# A minibinder against the hydrogenase maturation factor HypA

HypA is a bacterial protein that helps deliver nickel to hydrogenases. The target here is a HypA sequence from the Terrabacteria group, and the binder is a 70-residue miniprotein.

Target sequence: MHELSIAEAIVRIADAHAAGRRVMCVEVAIGHLRQVVPSALEFAFELVAVGTAVEGAELDVVTVPAEGRCRACATVTVLDGFPLHCAACGGLDLQLLRGEELRVESLELDETTMEGVGSGD

Starting binder: RRLSREEYEDLFEELYERRDGMDPARFRRLFNQLKARAEEDGYVVEEEEEVEEEEDGIRPDLDLVFRPAQ

Predicted structure:
Amino acid sequence: MHELSIAEAIVRIADAHAAGRRVMCVEVAIGHLRQVVPSALEFAFELVAVGTAVEGAELDVVTVPAEGRCRACATVTVLDGFPLHCAACGGLDLQLLRGEELRVESLELDETTMEGVGSGD
Amino acid sequence: RRLSREEYEDLFEELYERRDGMDPARFRRLFNQLKARAEEDGYVVEEEEEVEEEEDGIRPDLDLVFRPAQ
């Protein structure tokens, strides 16, 4: 797994958005198919954040369920893990609808500068 | 929950893979923190090389030997 690399990406994004302010909390959405262990990611995040504006911040990991549309029968199926297959027909040709996310949802910054979170949408 | 032995091994391995692009002091700090957490979870973390290849020309890398806590 790549929890250190994922943690680095999260810290880089958060640090850049902090613009010199202290980061208190980072909320991330992680797709189920990324196969990330949240506690391992939280620990990796703590390690990588030292020396940045993110140091000491909490990481809140939200797992996004995986779903795919079967190209053979058009059923939308929940994807629990690999190998990916349609629950209705057993087909392997799926269009992934969700489950591969890796994004920062929100930041909580030090209240001395800016209220709220600089959401990217 | 607690990380499994495999999860700790994966984290340490990734840390070593990234050592070349990392300040030495940062590497040492990350290693020590990861080690401390693994020990909290009941693993014994040894910083020594594997003995069977040490003298045969493979430089000892910082490696981990996990074993169950007593």

The site joins HypA's N-terminus, from Met1 to Glu8, with a largely hydrophobic stretch from Val37 to Val50. At the outset, binder helix 1 faces the N-terminus, helix 2 lies against target Phe43 and Leu47, and binder Leu3 reaches from a loop to target Ser39 and Ala40.

All structures and effects described here are computed, not measured. Replacements are always in the binder, and each variant is compared with its parent, the best design so far.

## Helix 1 and the target's N-terminus

Arg1→Val + Glu14→Ile + Arg18→Tyr underperforms in silico, and the model cannot place it reliably. In the parent, Glu14 hydrogen-bonds to the backbone of target Leu4 and Ser5 and to the Ser5 side chain, while binder Arg18 pairs with target Glu8. A carboxylate suits the exposed amides at the start of a helix, and isoleucine cannot bond to them. That is a plausible cause, though the replacements are not separated.

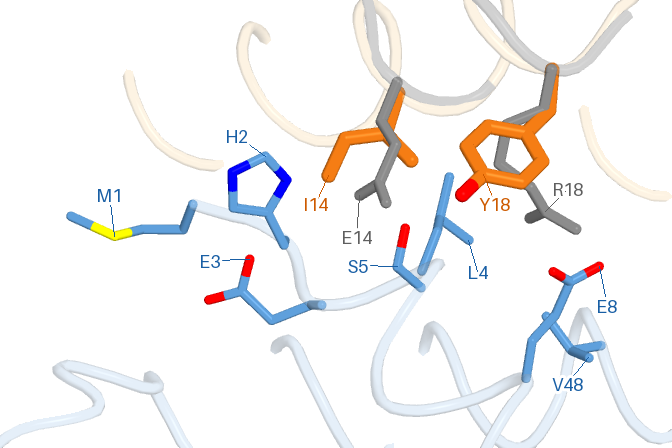
Glu14→Ile and Arg18→Tyr laid onto the parent's pose near target Leu4, Ser5 and Glu8, with old side chains gray, new ones orange and target residues blue. In every panel, a dashed line is a polar contact in that particular model; the text follows the consensus of the predictions, so the two can differ.

## Helix 2 beside target Leu47 and Val50

Arg29→Met + Gln33→Ile leaves the prediction essentially unchanged and is not kept. Binder Met29 rests on target Val50, which the arginine only grazed, and Ile33 adds Val50 to the glutamine's contact with target Leu47. Extra hydrophobic contact here is evidently not enough in itself.

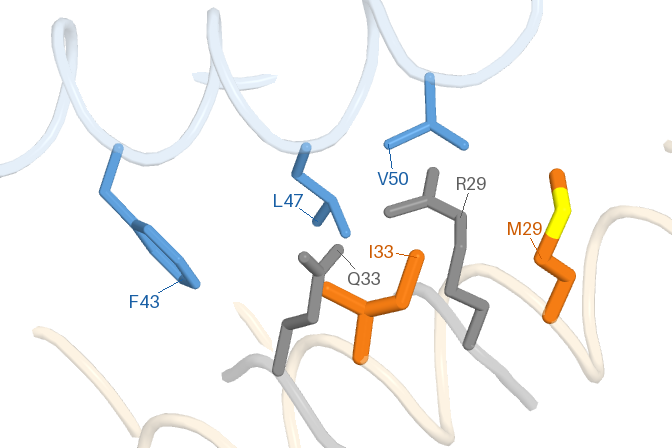
Gln33→Ile and Arg29→Met beside target Phe43, Leu47 and Val50.

With Tyr8→Phe + Gln33→Met, the predicted effect is positive, and this variant becomes the parent. Binder Met33 spans target Leu47 and Val50, a reasonable setting for a flexible, nonpolar chain, and binder Leu11 gains contact with target Leu4. Neither ring at position 8 touches HypA consistently, but Phe8 could act through the binder's own packing, so the credit stays with the pair.

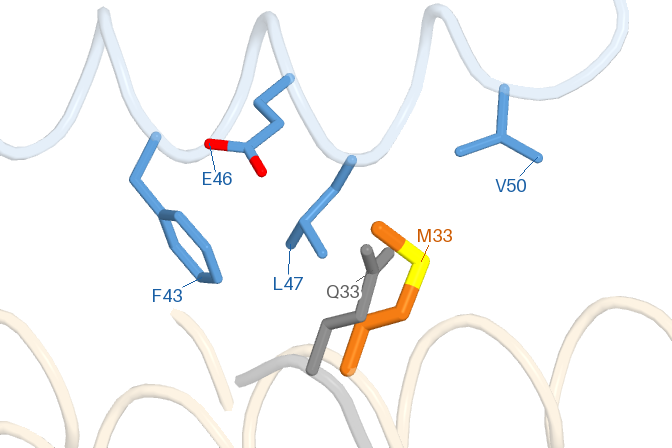
Gln33→Met with target Phe43, Glu46, Leu47 and Val50.

## The binder's opening loop and helix 1

Glu7→His + Glu14→Val + Arg37→Tyr is far less likely to bind, by the model, and has no dependable bound arrangement. The parent's Glu14 now also bonds to the backbone of target Glu3, in a network that valine cannot reproduce. Disturbing binder Glu7 against target Val37, or binder Arg37 against target Phe43, may add to the cost.

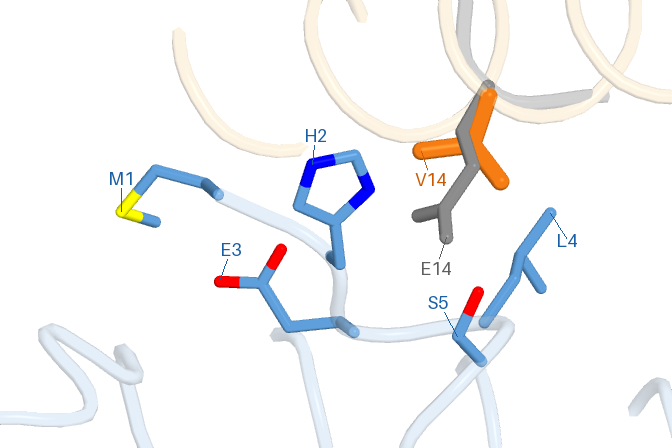
Glu14→Val laid onto the parent's pose, beside target Met1 through Ser5.

The predicted effect of Glu14→Asp + Leu30→Ile is negative. Binder Asp14 still bonds to the backbone of target Leu4 and Ser5, but loses the Glu3 backbone and the Ser5 side chain. Binder Ile30 touches target Leu47 as the leucine did. The likelier culprit is therefore the shorter acid, suggesting that reach matters as well as charge.

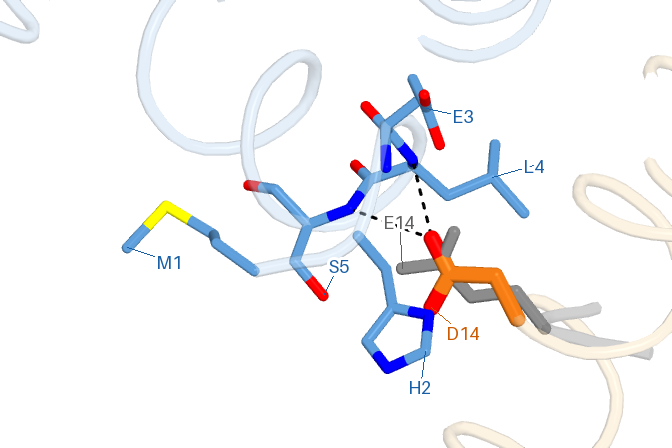
Glu14→Asp against target Met1 through Ser5.

Leu3→Phe + Leu11→His underperforms by a wide margin in silico, leaving the binder's placement uncertain. In the parent, Leu3 lies against target Ser39, Ala40 and Phe43, and Leu11 against target Leu4. Phenylalanine may be too bulky for the first spot, or histidine too polar for the second.

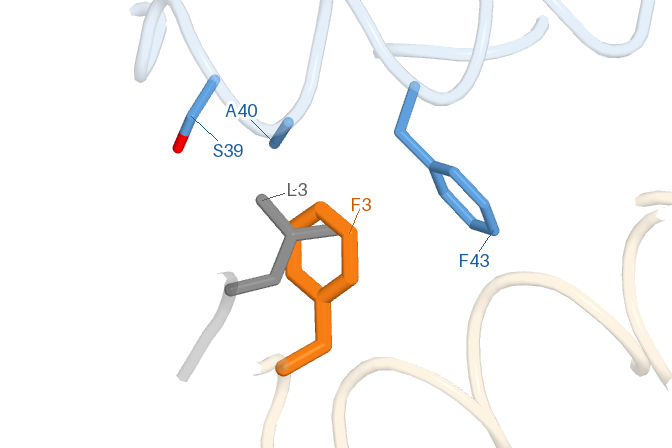
Leu3→Phe near target Ser39, Ala40 and Phe43.

By the model, Leu11→Val + Glu14→Tyr + Leu30→Phe is less likely to bind. Val11 trades target Leu4 for Met1, Phe43 and Leu47, and binder Phe30 adds target Val50. Tyr14 hydrogen-bonds to target Glu8 but abandons the N-terminal backbone. Binder Glu7 also loses target Val37, and binder Arg26 its bond to the backbone of target Val48. The new contacts apparently do not repay these losses.

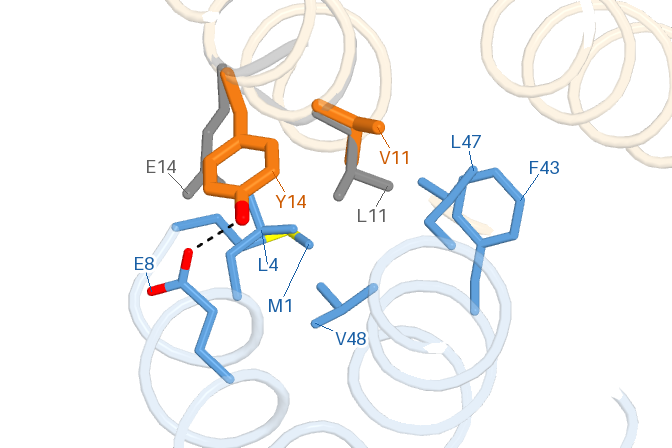
Glu14→Tyr and Leu11→Val, with the parent laid onto the new pose, among target Met1, Leu4, Glu8, Phe43 and Leu47.

## Around target Phe43

Leu34→Ile outperforms the parent in silico and is carried forward. The leucine touched target Phe43, whereas the isoleucine reaches Leu47 too, so its different branching seems to fit this surface better. Binder Leu11 gains target Phe43, binder Leu15 gains target Leu4, and binder Arg26 leaves the target's Val48 backbone for a salt bridge with its Glu8. Binder Met33 loses target Val50. The benefit belongs to this one replacement, though it may act partly through those shifts.

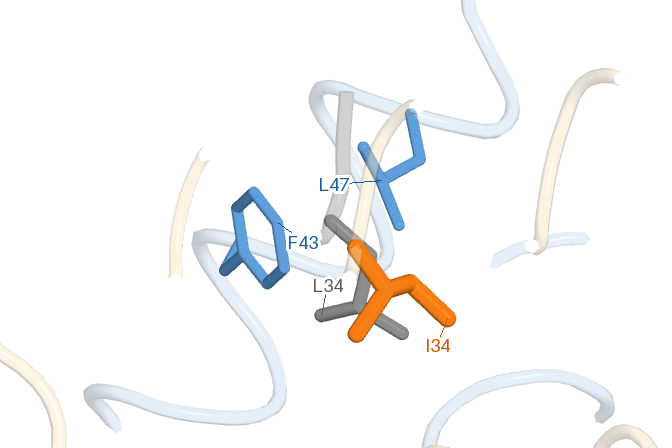
Leu34→Ile against target Phe43 and Leu47.

Arg37→Thr is neutral in the prediction, so the arginine stays. Both side chains touch target Phe43, and binder Glu7 loses a contact with target Ala40 at no evident cost. Position 37 seems to need neither length nor positive charge.

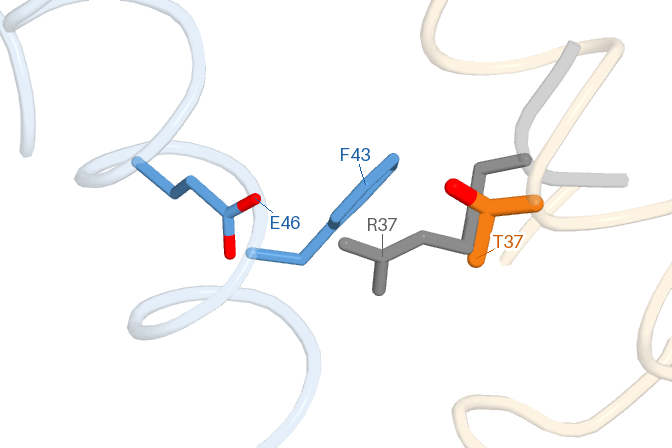
Arg37→Thr beside target Phe43 and Glu46.

For Phe8→Trp + Leu15→Pro, the predicted effect is strongly negative, and no convincing complex emerges. The parent's Phe8 only skims target Phe43, while its Leu15 meets target Leu4. Proline lacks a backbone amide hydrogen and probably disrupts helix 1, although the larger tryptophan could also crowd its neighbours.

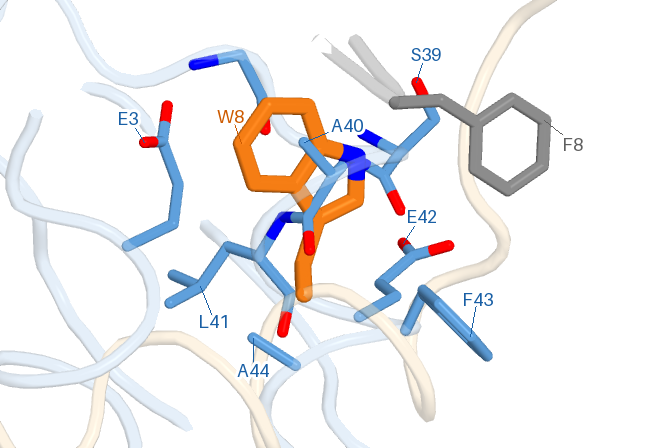
Phe8→Trp laid onto the parent's pose near target Val37, Ala40, Phe43 and Ala44.

## Between target Leu4 and Leu47

Leu30→Met makes the design more likely to bind, by the model, and gives the next parent. The leucine sat against target Leu47, whereas the methionine only brushes Leu4, Leu47 and Val48. Binder Met33 regains target Val50, and binder Leu15 eases away from target Leu4. A flexible chain may fit better where the two parts of the site meet, but the contacts do not clearly explain the gain.

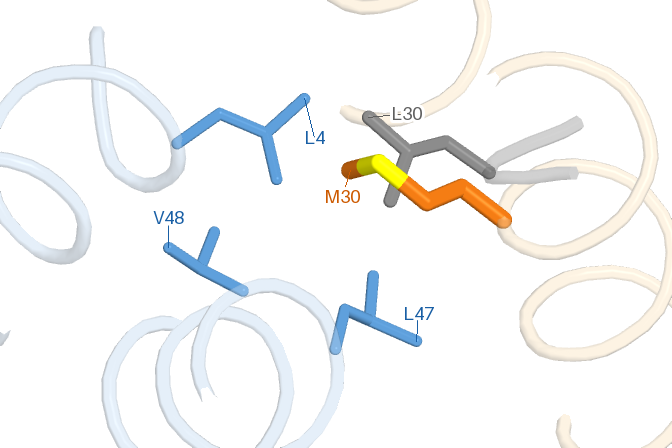
Leu30→Met among target Leu4, Leu47 and Val48.

Leu15→Met has a negative predicted effect. Either side chain makes only glancing contact with target Leu4. Elsewhere, binder Arg26 gains a bond to the backbone of target Val48, and binder Met33 reaches target Glu46. Nothing in these contacts accounts for the decline.

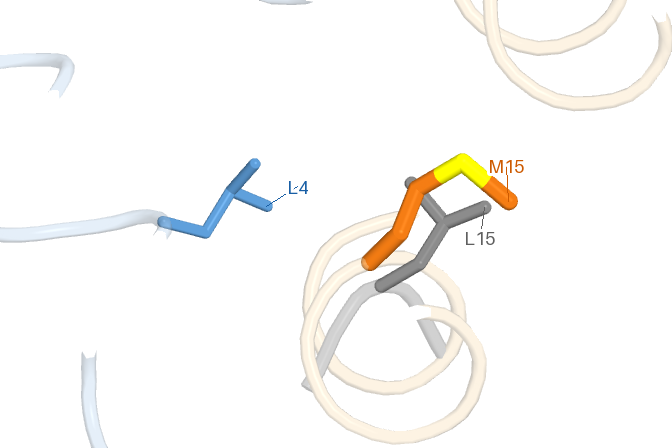
Leu15→Met near target Leu4.

In silico, Leu15→Ile underperforms severely. Isoleucine makes fuller contact with target Leu4, binder Arg26 bonds to the backbone of target Val48 and Val50, and binder Arg29 pairs with target Glu55. However, binder Glu14 loses its bonds to the target's Glu3 backbone and to both backbone and side chain of Ser5. The β-branched residue may shift helix 1 enough to pull the neighbouring glutamate out of position.

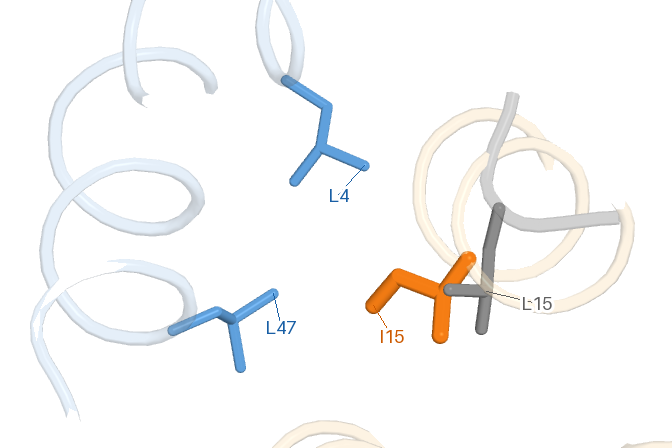
Leu15→Ile with target Leu4 and Leu47.

## The rim of the interface

Arg1→Asn + Phe31→Leu performs about as well as the parent in silico and is not adopted. Asn1 has less contact with target Ser39 than the arginine, and neither residue at binder position 31 steadily meets HypA. New bonds from binder Arg26 to the backbone of target Val48 and Val50 bring no net benefit.

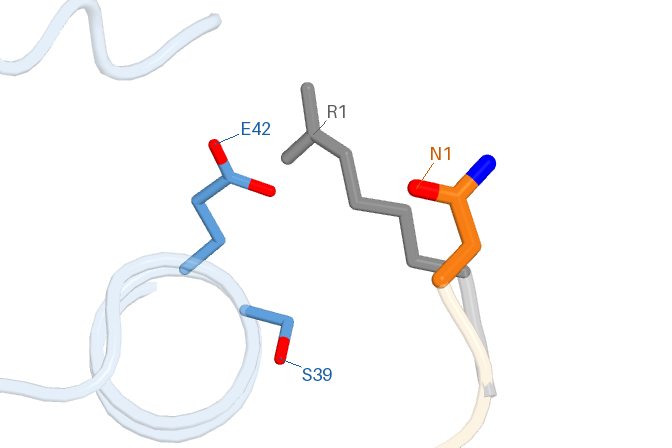
Arg1→Asn near target Ser39 and Glu42.

The model makes Arg1→Pro + Met30→Leu + Met33→Arg less likely to bind. Pro1 keeps the contact with target Ser39, and binder Leu30 returns to target Leu47. Arg33 holds Leu47 too, but gives up target Val50 while forming a salt bridge with target Glu46. Reversing the favorable replacement at position 30 could explain the result, so the arginine cannot be judged separately.

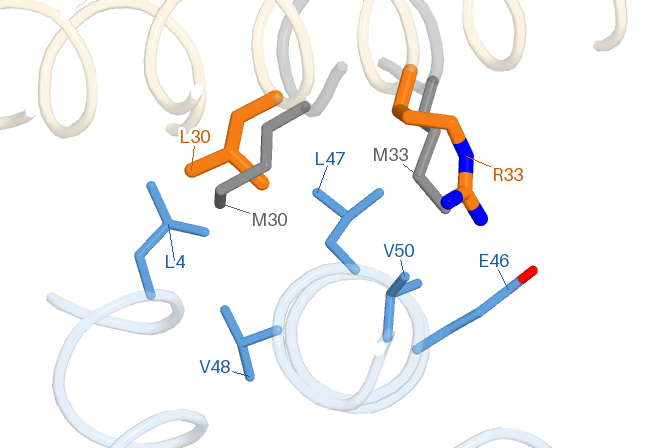
Met33→Arg and Met30→Leu with target Leu4, Glu46, Leu47 and Val50.

Asp10→Asn + Arg37→Pro has a large negative predicted effect, with no trustworthy binding geometry. The parent's Asp10 touches target Met1, and its Arg37 touches target Phe43. Since threonine is tolerated at position 37, proline's strain on helix 2 is a better suspect than the missing arginine, though Asn10 may contribute.

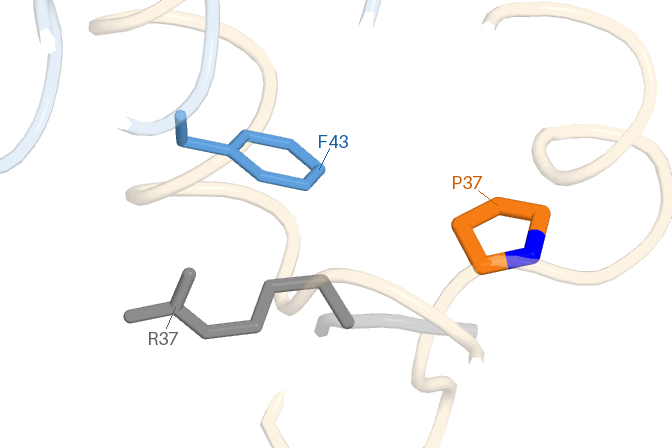
Arg37→Pro laid onto the parent's pose beside target Phe43.

Glu7→Asp + Asp10→Arg + Arg18→Met outperforms the parent in silico and is kept. Asp7 touches target Ala40 where the glutamate touched Val37. Arg10 retains target Met1 and adds a salt bridge to target Glu3, putting a complementary charge where there was an acid. Met18 gives up the arginine's bonds to target Ser5 and Glu8 for nonpolar contact with Leu4. No single replacement can take the credit, but the salt bridge from position 18 is dispensable in this combination.

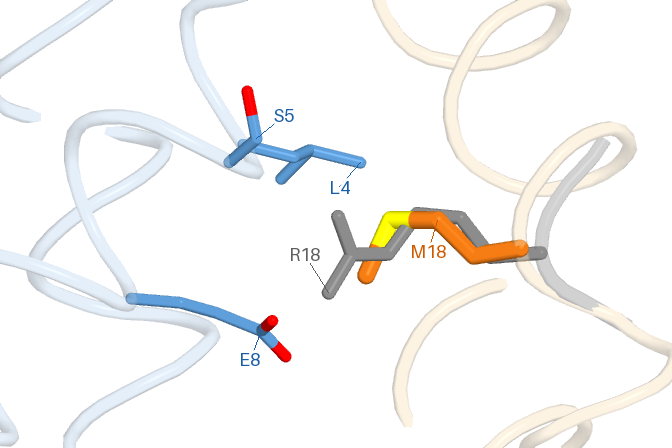
Arg18→Met beside target Leu4, Ser5 and Glu8.

## The interface as a whole

That variant is the best of the run and, by the model, far more likely to bind than the starting design, with a confidently predicted interface. It carries Glu7→Asp + Tyr8→Phe + Asp10→Arg + Arg18→Met + Leu30→Met + Gln33→Met + Leu34→Ile.

Final binder: RRLSREDFERLFEELYEMRDGMDPARFRRMFNMIKARAEEDGYVVEEEEEVEEEEDGIRPDLDLVFRPAQ

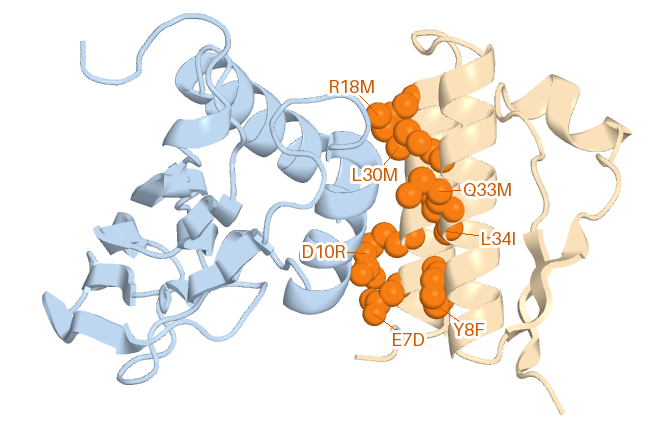
The final complex, with HypA pale blue, the binder pale orange and side chains that differ from the start as orange spheres.

The predictions favor a glutamate at binder position 14, placed to bond with the backbone of target Glu3, Leu4 and Ser5. Every variant that replaces it underperforms, although none changes it alone. Around it, they favor a nonpolar face over target Leu4, Phe43, Leu47 and Val50, built from binder Leu3, Leu11, Met18, Met30, Met33 and Ile34. Of these, flexible Met30 and branched Ile34 have the support of single replacements.

At the edges, the favored design pairs binder Arg10 with target Glu3 and binder Arg26 with target Glu8, while binder positions 1, 29 and 37 tolerate some change. The predictions favor keeping binder Leu15 over methionine or isoleucine. On the weaker evidence of combined replacements, they also argue against proline in either helix and against a bulky ring at position 3 together with a polar residue at 11. Above all, they disfavor extra contacts that come at the expense of Glu14's hydrogen bonds.